A helix bearing leucine, isoleucine and aromatic side chains, with arginines along its flank, poses a mixed chemical problem: a partner has to cover greasy surface while accommodating the charged and hydrogen-bonding groups beside it. Here that helix lies at the N-terminus of a bacterial acyltransferase, next to a stretch of strand and loop, and the partner is a 73-residue minibinder that presents a β-sheet.

The target sequence is MIQRIFQRLTNYYFSRRLSAFGNNTNIHHTVSIRNFNNVEIGDKVIINRQVVIWVSKLTIGNNVQINPNTCIYGRVEIGNNVMIAPNCMIASGNHGIDFGKVMIEQNCTTKGPIIIKDDVWIGANSVILDGVNIGKGAVIGAGSVVSHDVPEYSIVFGNPARFYKTRKDL

The starting binder is DDDDYEIERFEEDGVVIRIVYFPDVRFGGHPAFIFVVLIQNEDGSYMLVVFIFVPDGDHIQIYVFVTYIDRDD

Predicted complex (target, then binder):
Amino acid sequence: MIQRIFQRLTNYYFSRRLSAFGNNTNIHHTVSIRNFNNVEIGDKVIINRQVVIWVSKLTIGNNVQINPNTCIYGRVEIGNNVMIAPNCMIASGNHGIDFGKVMIEQNCTTKGPIIIKDDVWIGANSVILDGVNIGKGAVIGAGSVVSHDVPEYSIVFGNPARFYKTRKDL
Amino acid sequence: DDDDYEIERFEEDGVVIRIVYFPDVRFGGHPAFIFVVLIQNEDGSYMLVVFIFVPDGDHIQIYVFVTYIDRDD
């Protein structure tokens, strides 16, 4: 009883702070968020403990699970029916690496947002790099480093992630 | 009844639960979100649980205070 009440209060807190907060959505109170006004979350979303959301812009659709310790950085768009396993790094953005200036003083750059389409499953301990588009229905195997776009219904894994097979053959 | 600040009321396991939210409050010099939860038992006794959510950068500091009031208070 009291734990359910606490979750209701936590959800009310986030609903007052976020730009959008859908129905039947739960955010754990340990979730770290920067730029609350730039975070929009749809219905039936579960954001688990110790998730870090340090974004310039984040949109999350409906029926999404983001599991413990996952970090989301920069500009990210997440569709519907997405599962992100624990300990992932969704890393939109880069530092400049030009010769002749220390890198920490160089401006951040980006190729564009990370886009995770509907029905995607990202396996535990994976890294999604700047500007990557993950197509509808794709599967990212655990421990992958995804540096290139993933076609629809593809199963990829490895560092760097590469094609294994299509779900259409299953 | 002071339902003007009540954000939720429901009954569970024979107890009535009321949740009251206080806007525009400060705690230790910081903006805070204060929730007062009244849990009223069938015998008229009640428990007050005060939750104070204090934004602290990108985290939340949460303070909980509990008191029990007998029905003859």

All structures here, and the effect of every swap, are computed rather than measured.

In the first trial, introducing F53Q into the binder sharply lowers its predicted affinity. Phe53, on binder strand 5, lies against the target's Phe6, Leu9, Thr10 and Tyr13. Glutamine trades that packing for a hydrogen bond to the Leu9 backbone, probably poor compensation for uncovering so much nonpolar surface. Phe53 stays.

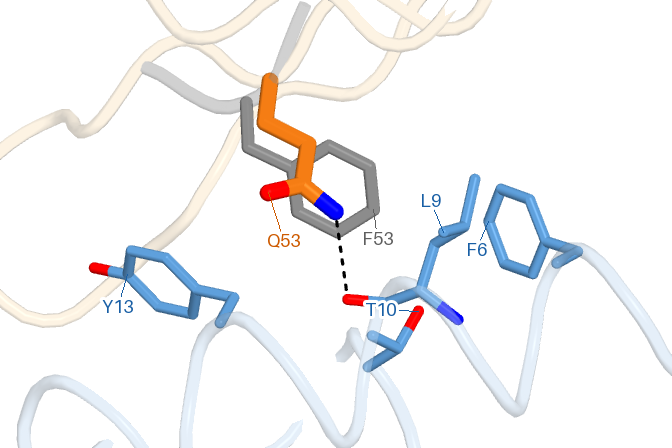
F53Q beside the target's Phe6, Leu9, Thr10 and Tyr13, with the old side chain gray, the new one orange and target residues blue. The close-ups each come from a single predicted structure, whose polar contacts are dashed; the text counts only contacts that most of the models share.

For the V49L, F53Y and H59R variant, we'd expect stronger binding than for the starting design. Tyr53 keeps the ring's packing and adds hydrogen bonds to the target's Thr10 and the backbone of Phe6 and Thr10. The binder's Leu49 only grazes target Ile2, and its Arg59 only grazes target Thr30. Adding polarity without giving up the ring is an attractive explanation, though the swaps are not separated. All three carry forward.

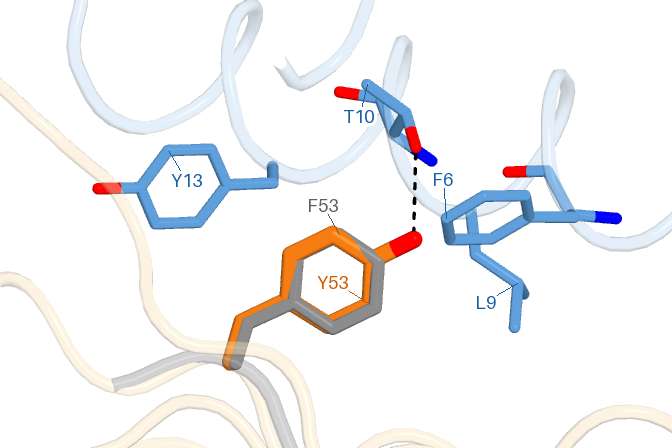
F53Y with the target's Phe6, Leu9, Thr10 and Tyr13.

Between the best design so far and the D58N and I60E variant, the predicted better binder is the former, by far. The variant has no reliable pose, so we can only reason from the old contacts. The binder's loop residue Asp58 forms a salt bridge with target Arg34 and hydrogen bonds with Ser32, Ile33 and Trp54, while its Ile60 rests on target Tyr13 and Phe14. Removing the first charge or placing a new one against those rings could each be costly.

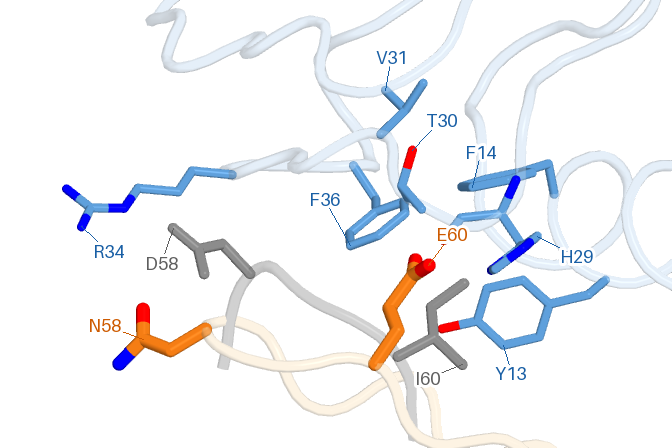
D58N and I60E laid onto the earlier design's pose, near target residues including Tyr13, Phe14 and Arg34.

Next the binder is changed by F35L and I62V, and a large impairment of binding is predicted. Leu35, on strand 4, still meets the target's Leu9 and Tyr12, but with a smaller side chain. Val62, on strand 6, keeps target Phe6 and loses His29, and the binder's Tyr53 slips off Phe6. The interface may simply be less well filled. Neither swap is kept.

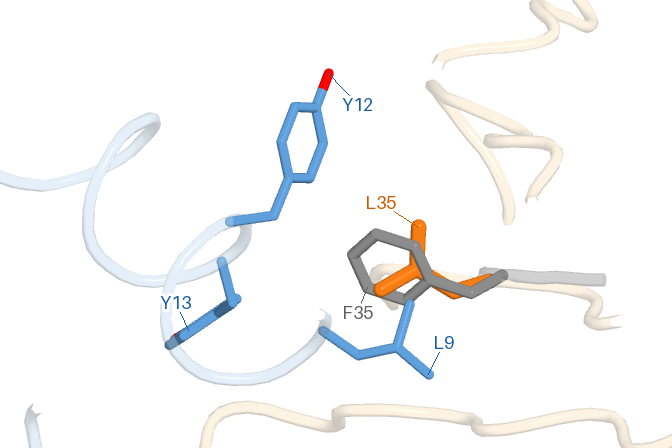
F35L with the target's Leu9, Tyr12 and Tyr13.

Introducing R59A leaves predicted affinity about where it was. The binder's Arg59 merely brushes target Thr30, and alanine makes no lasting contact. This suggests that the arginine's side chain contributes little to the earlier gain. The best design so far is unchanged.

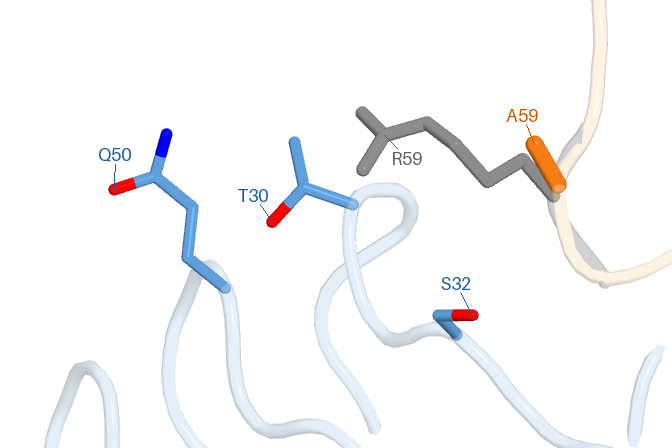
R59A near the target's Thr30, Ser32 and Gln50.

For the E8V variant, we'd expect weaker binding than for the best design so far. Glu8, on binder strand 1, makes a salt bridge with the target's Arg8. Valine can lean on the arginine but cannot pair with its charge, and the binder's Ile7 and Asp58 also lose some packing. The lost bridge may contribute, and Glu8 stays.

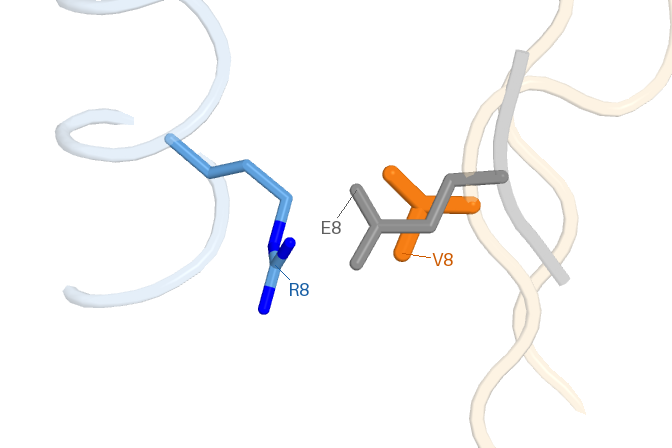
E8V beside the target's Arg8.

Of the best design so far and the F10L and F35Y variant, the former is predicted to bind better. The binder's Leu10 still touches target Arg8, and its Tyr35 still touches target Leu9 and Tyr12, although nearby contacts rearrange. These contacts don't explain the decline, and both swaps are dropped.

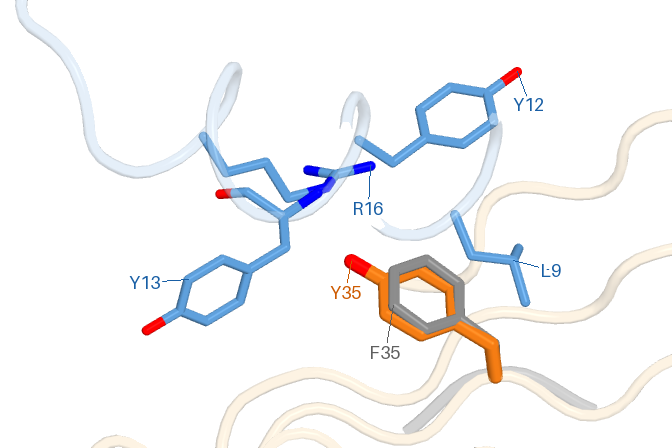
F35Y with the target's Leu9, Tyr12, Tyr13 and Arg16.

The binder is then changed by F10Q, F35W and Y53I, with a severe predicted loss of binding. No trustworthy pose emerges. The swaps remove the ring against target Arg8, enlarge the one against Leu9 and Tyr12, and remove both ring and hydroxyl beside Thr10. Any of these could be responsible, and none is kept.

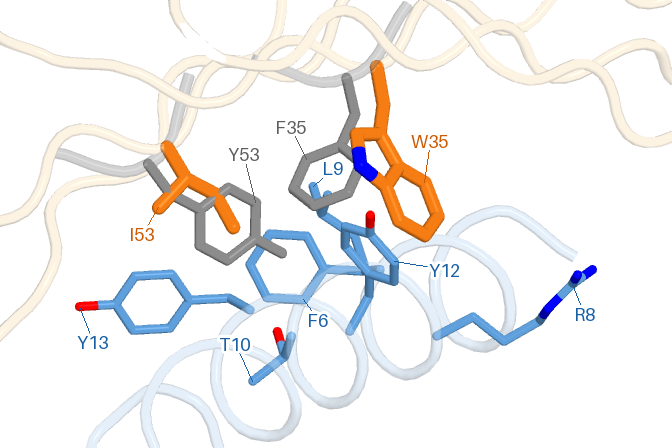
Y53I and F35W with the target's Phe6, Arg8, Leu9, Thr10, Tyr12 and Tyr13.

Introducing F10Y and I60V raises predicted affinity. The binder's Tyr10 lies against target Arg8 as phenylalanine did, preserving an aromatic face beside a cation, generally a favorable pairing. Val60 keeps target Tyr13 but gives up Phe14, and neighboring Arg59 settles against target Ser32. The contacts don't show which swap helps. Both join the best design so far.

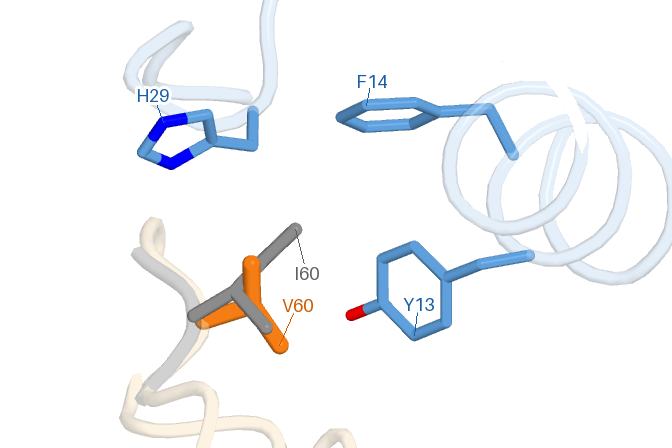
I60V near the target's Tyr13, Phe14 and His29.

For I62V alone, we'd expect binding on par with the best design so far. Valine again holds the target's Phe6 and lets go of His29, so that second contact seems dispensable. This points to F35L as the likelier cause of the earlier paired loss, although the background has since changed. Ile62 stays.

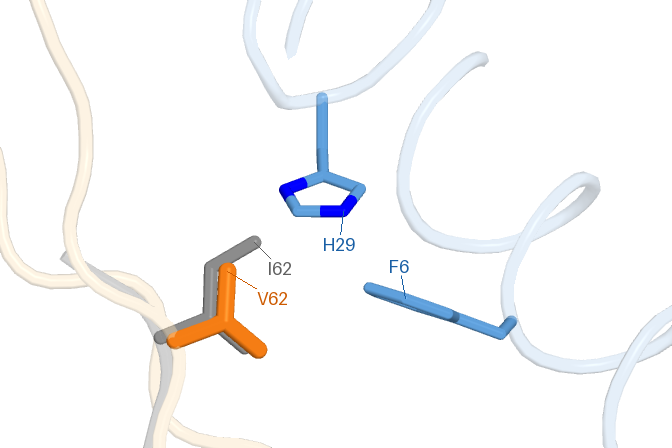
I62V with the target's Phe6 and His29.

Between the best design so far and the E8T, I17V and F33V variant, neither is the clearly better binder in the prediction. Thr8 gives up the salt bridge to target Arg8, Val17 keeps target Ile5 but not Met1, and Val33 keeps target Tyr13 but not Arg17. These outer contacts appear negotiable, so a lost bridge cannot be the whole explanation for E8V. The swaps are not adopted.

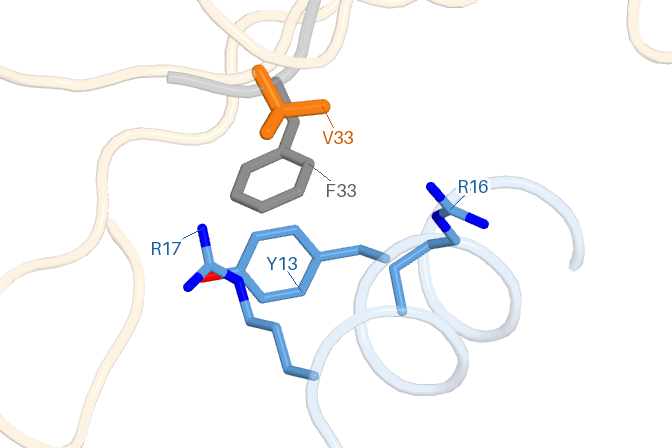
F33V with the target's Tyr13, Arg16 and Arg17.

When the binder is changed by E12N, I39Y and R59S, predicted binding suffers badly. Asn12 loses the salt bridge to target Arg4, and the bulkier Tyr39 retains target Met1 but leaves Ile5. Ser59 loses a hydrogen bond to the target's Thr30 backbone. Since alanine was tolerated at 59, the other two swaps are likelier causes. All are discarded.

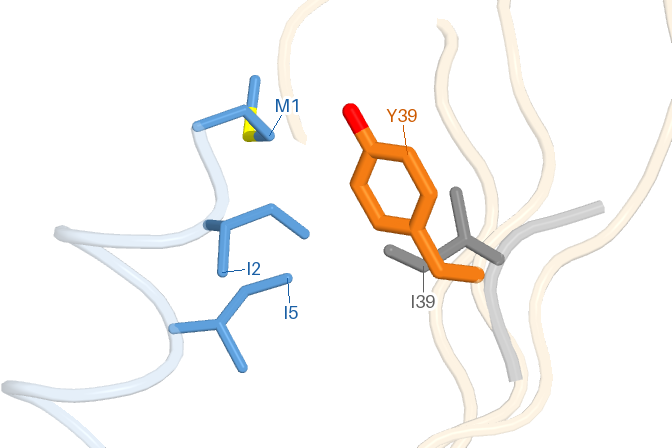
I39Y with the target's Met1, Ile2 and Ile5.

Introducing F35L and I62R greatly lowers predicted affinity, and the binder's placement becomes uncertain. Leucine again replaces the ring over target Leu9 and Tyr12, while arginine brings a charge to where isoleucine met target Phe6. Either could plausibly loosen the nonpolar center, and neither is kept.

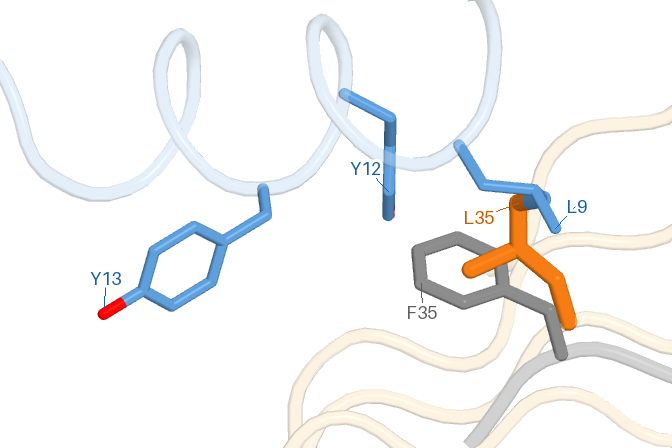
F35L alongside the target's Leu9, Tyr12 and Tyr13.

For the R18E variant, we'd expect stronger binding than for the best design so far. Position 18, on binder strand 2, has no steady contact with the target before or after. Elsewhere, the binder's Glu6 and Pro23 pick up target Tyr12 as Ile7 leaves it, and Pro23 also reaches target Arg16. The effect looks indirect, perhaps a small adjustment of the sheet or a more negative charge suiting an arginine-rich helix. R18E carries forward.

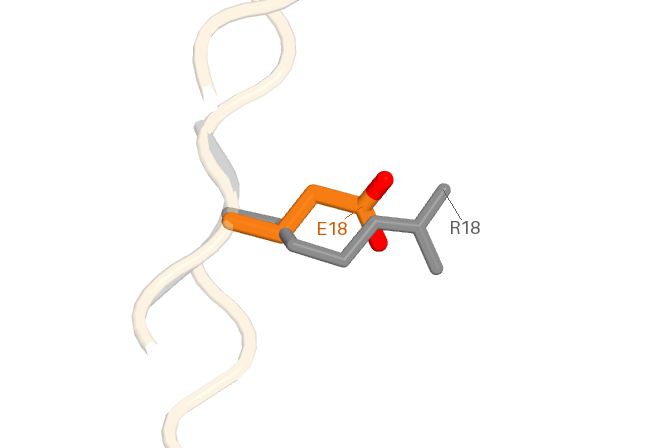
R18E, with no target residue close enough to be drawn.

Of the best design so far and the Y21M, F51M and P55K variant, the former is the far better predicted binder. Met21 keeps target Tyr12 but loses Leu9, and Met51 puts a flexible chain where a ring met target Phe6 and Leu9. Lys55 only skims target Tyr13, which proline packed against, and brings a positive charge near target Arg17. The swaps cannot be judged separately, and none is kept.

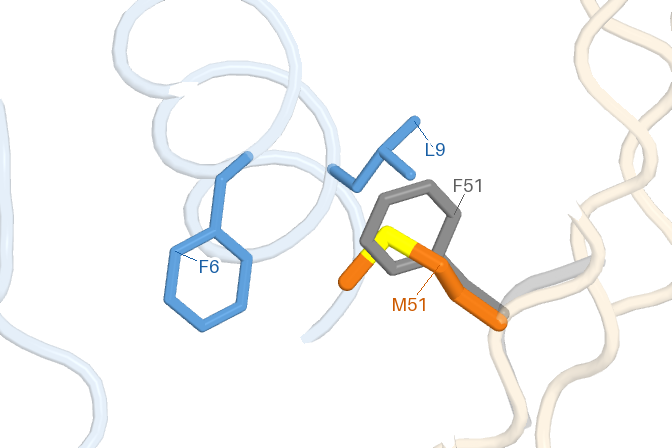
F51M with the target's Phe6 and Leu9.

The binder is changed by I19K, and a large impairment of binding is predicted. Ile19, on strand 2, sits against the target's Leu9. Lysine makes no stable contact, the pose shifts, and the binder's Ile17 and Pro23 lose contacts too. Burying a charge against leucine is probably too expensive. Ile19 stays.

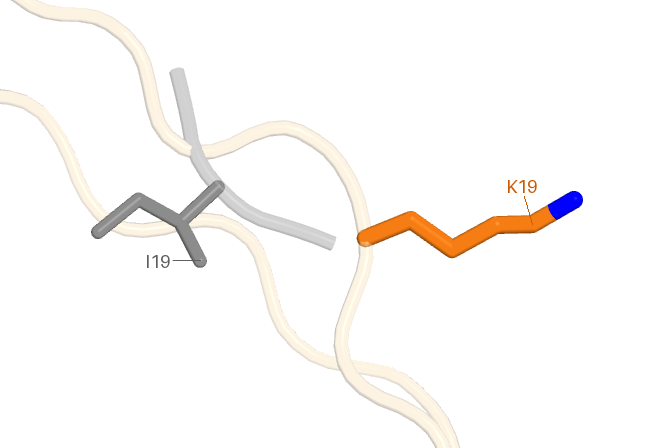
I19K with the old binder laid onto the new pose and no target residue close enough to be drawn.

Introducing I17V and Y21T keeps predicted affinity about the same. Val17 holds target Ile5 without Met1, Thr21 holds target Tyr12 without Leu9, and the binder's Asp24 loses its salt bridge to target Arg16. Position 21 apparently needs no ring, which casts more suspicion on F51M and P55K in their shared trial. Neither swap is adopted.

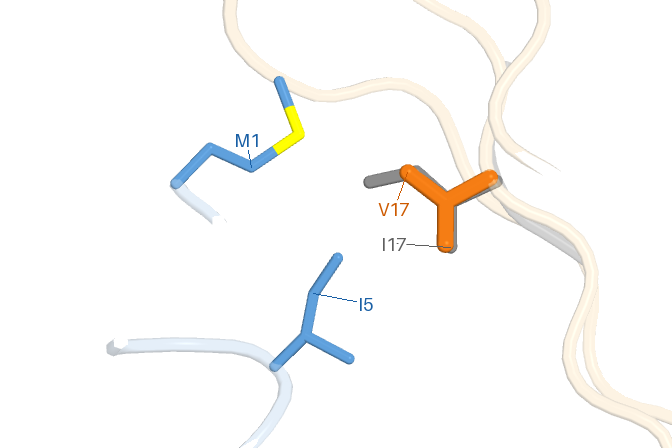
I17V with the target's Met1 and Ile5.

The best design overall carries F10Y, R18E, V49L, F53Y, H59R and I60V. It is predicted to bind far better than the starting design, with a confidently modelled interface.

Its sequence is DDDDYEIERYEEDGVVIEIVYFPDVRFGGHPAFIFVVLIQNEDGSYMLLVFIYVPDGDRVQIYVFVTYIDRDD

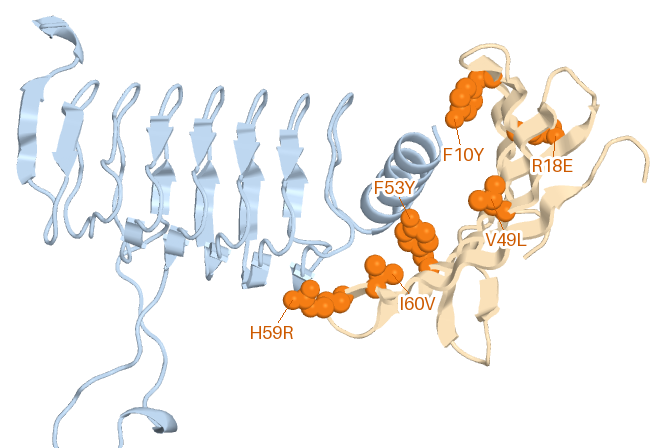
The final complex, with the target pale blue, the binder pale orange and side chains that differ from the start as orange spheres.

The predictions favor a well-filled nonpolar face over the target's Ile5, Phe6, Leu9, Tyr12 and Tyr13. On the binder, that means isoleucine at 19 and an aromatic ring at 53, where tyrosine can also hydrogen-bond to target Thr10. With less certainty, it means phenylalanine at 35 and 51, and compact nonpolar residues at 39, 55, 60 and 62. Around the edge, the favored design puts a ring at 10 against target Arg8 and acids at 8, 12 and 58 opposite target Arg8, Arg4 and Arg34, with another at 18 that makes no steady contact. Binder positions 17, 21, 33, 59 and 62 appear to tolerate smaller side chains. What the predictions disfavor is putting charge into the nonpolar center, or giving up a central ring's packing for a hydrogen bond.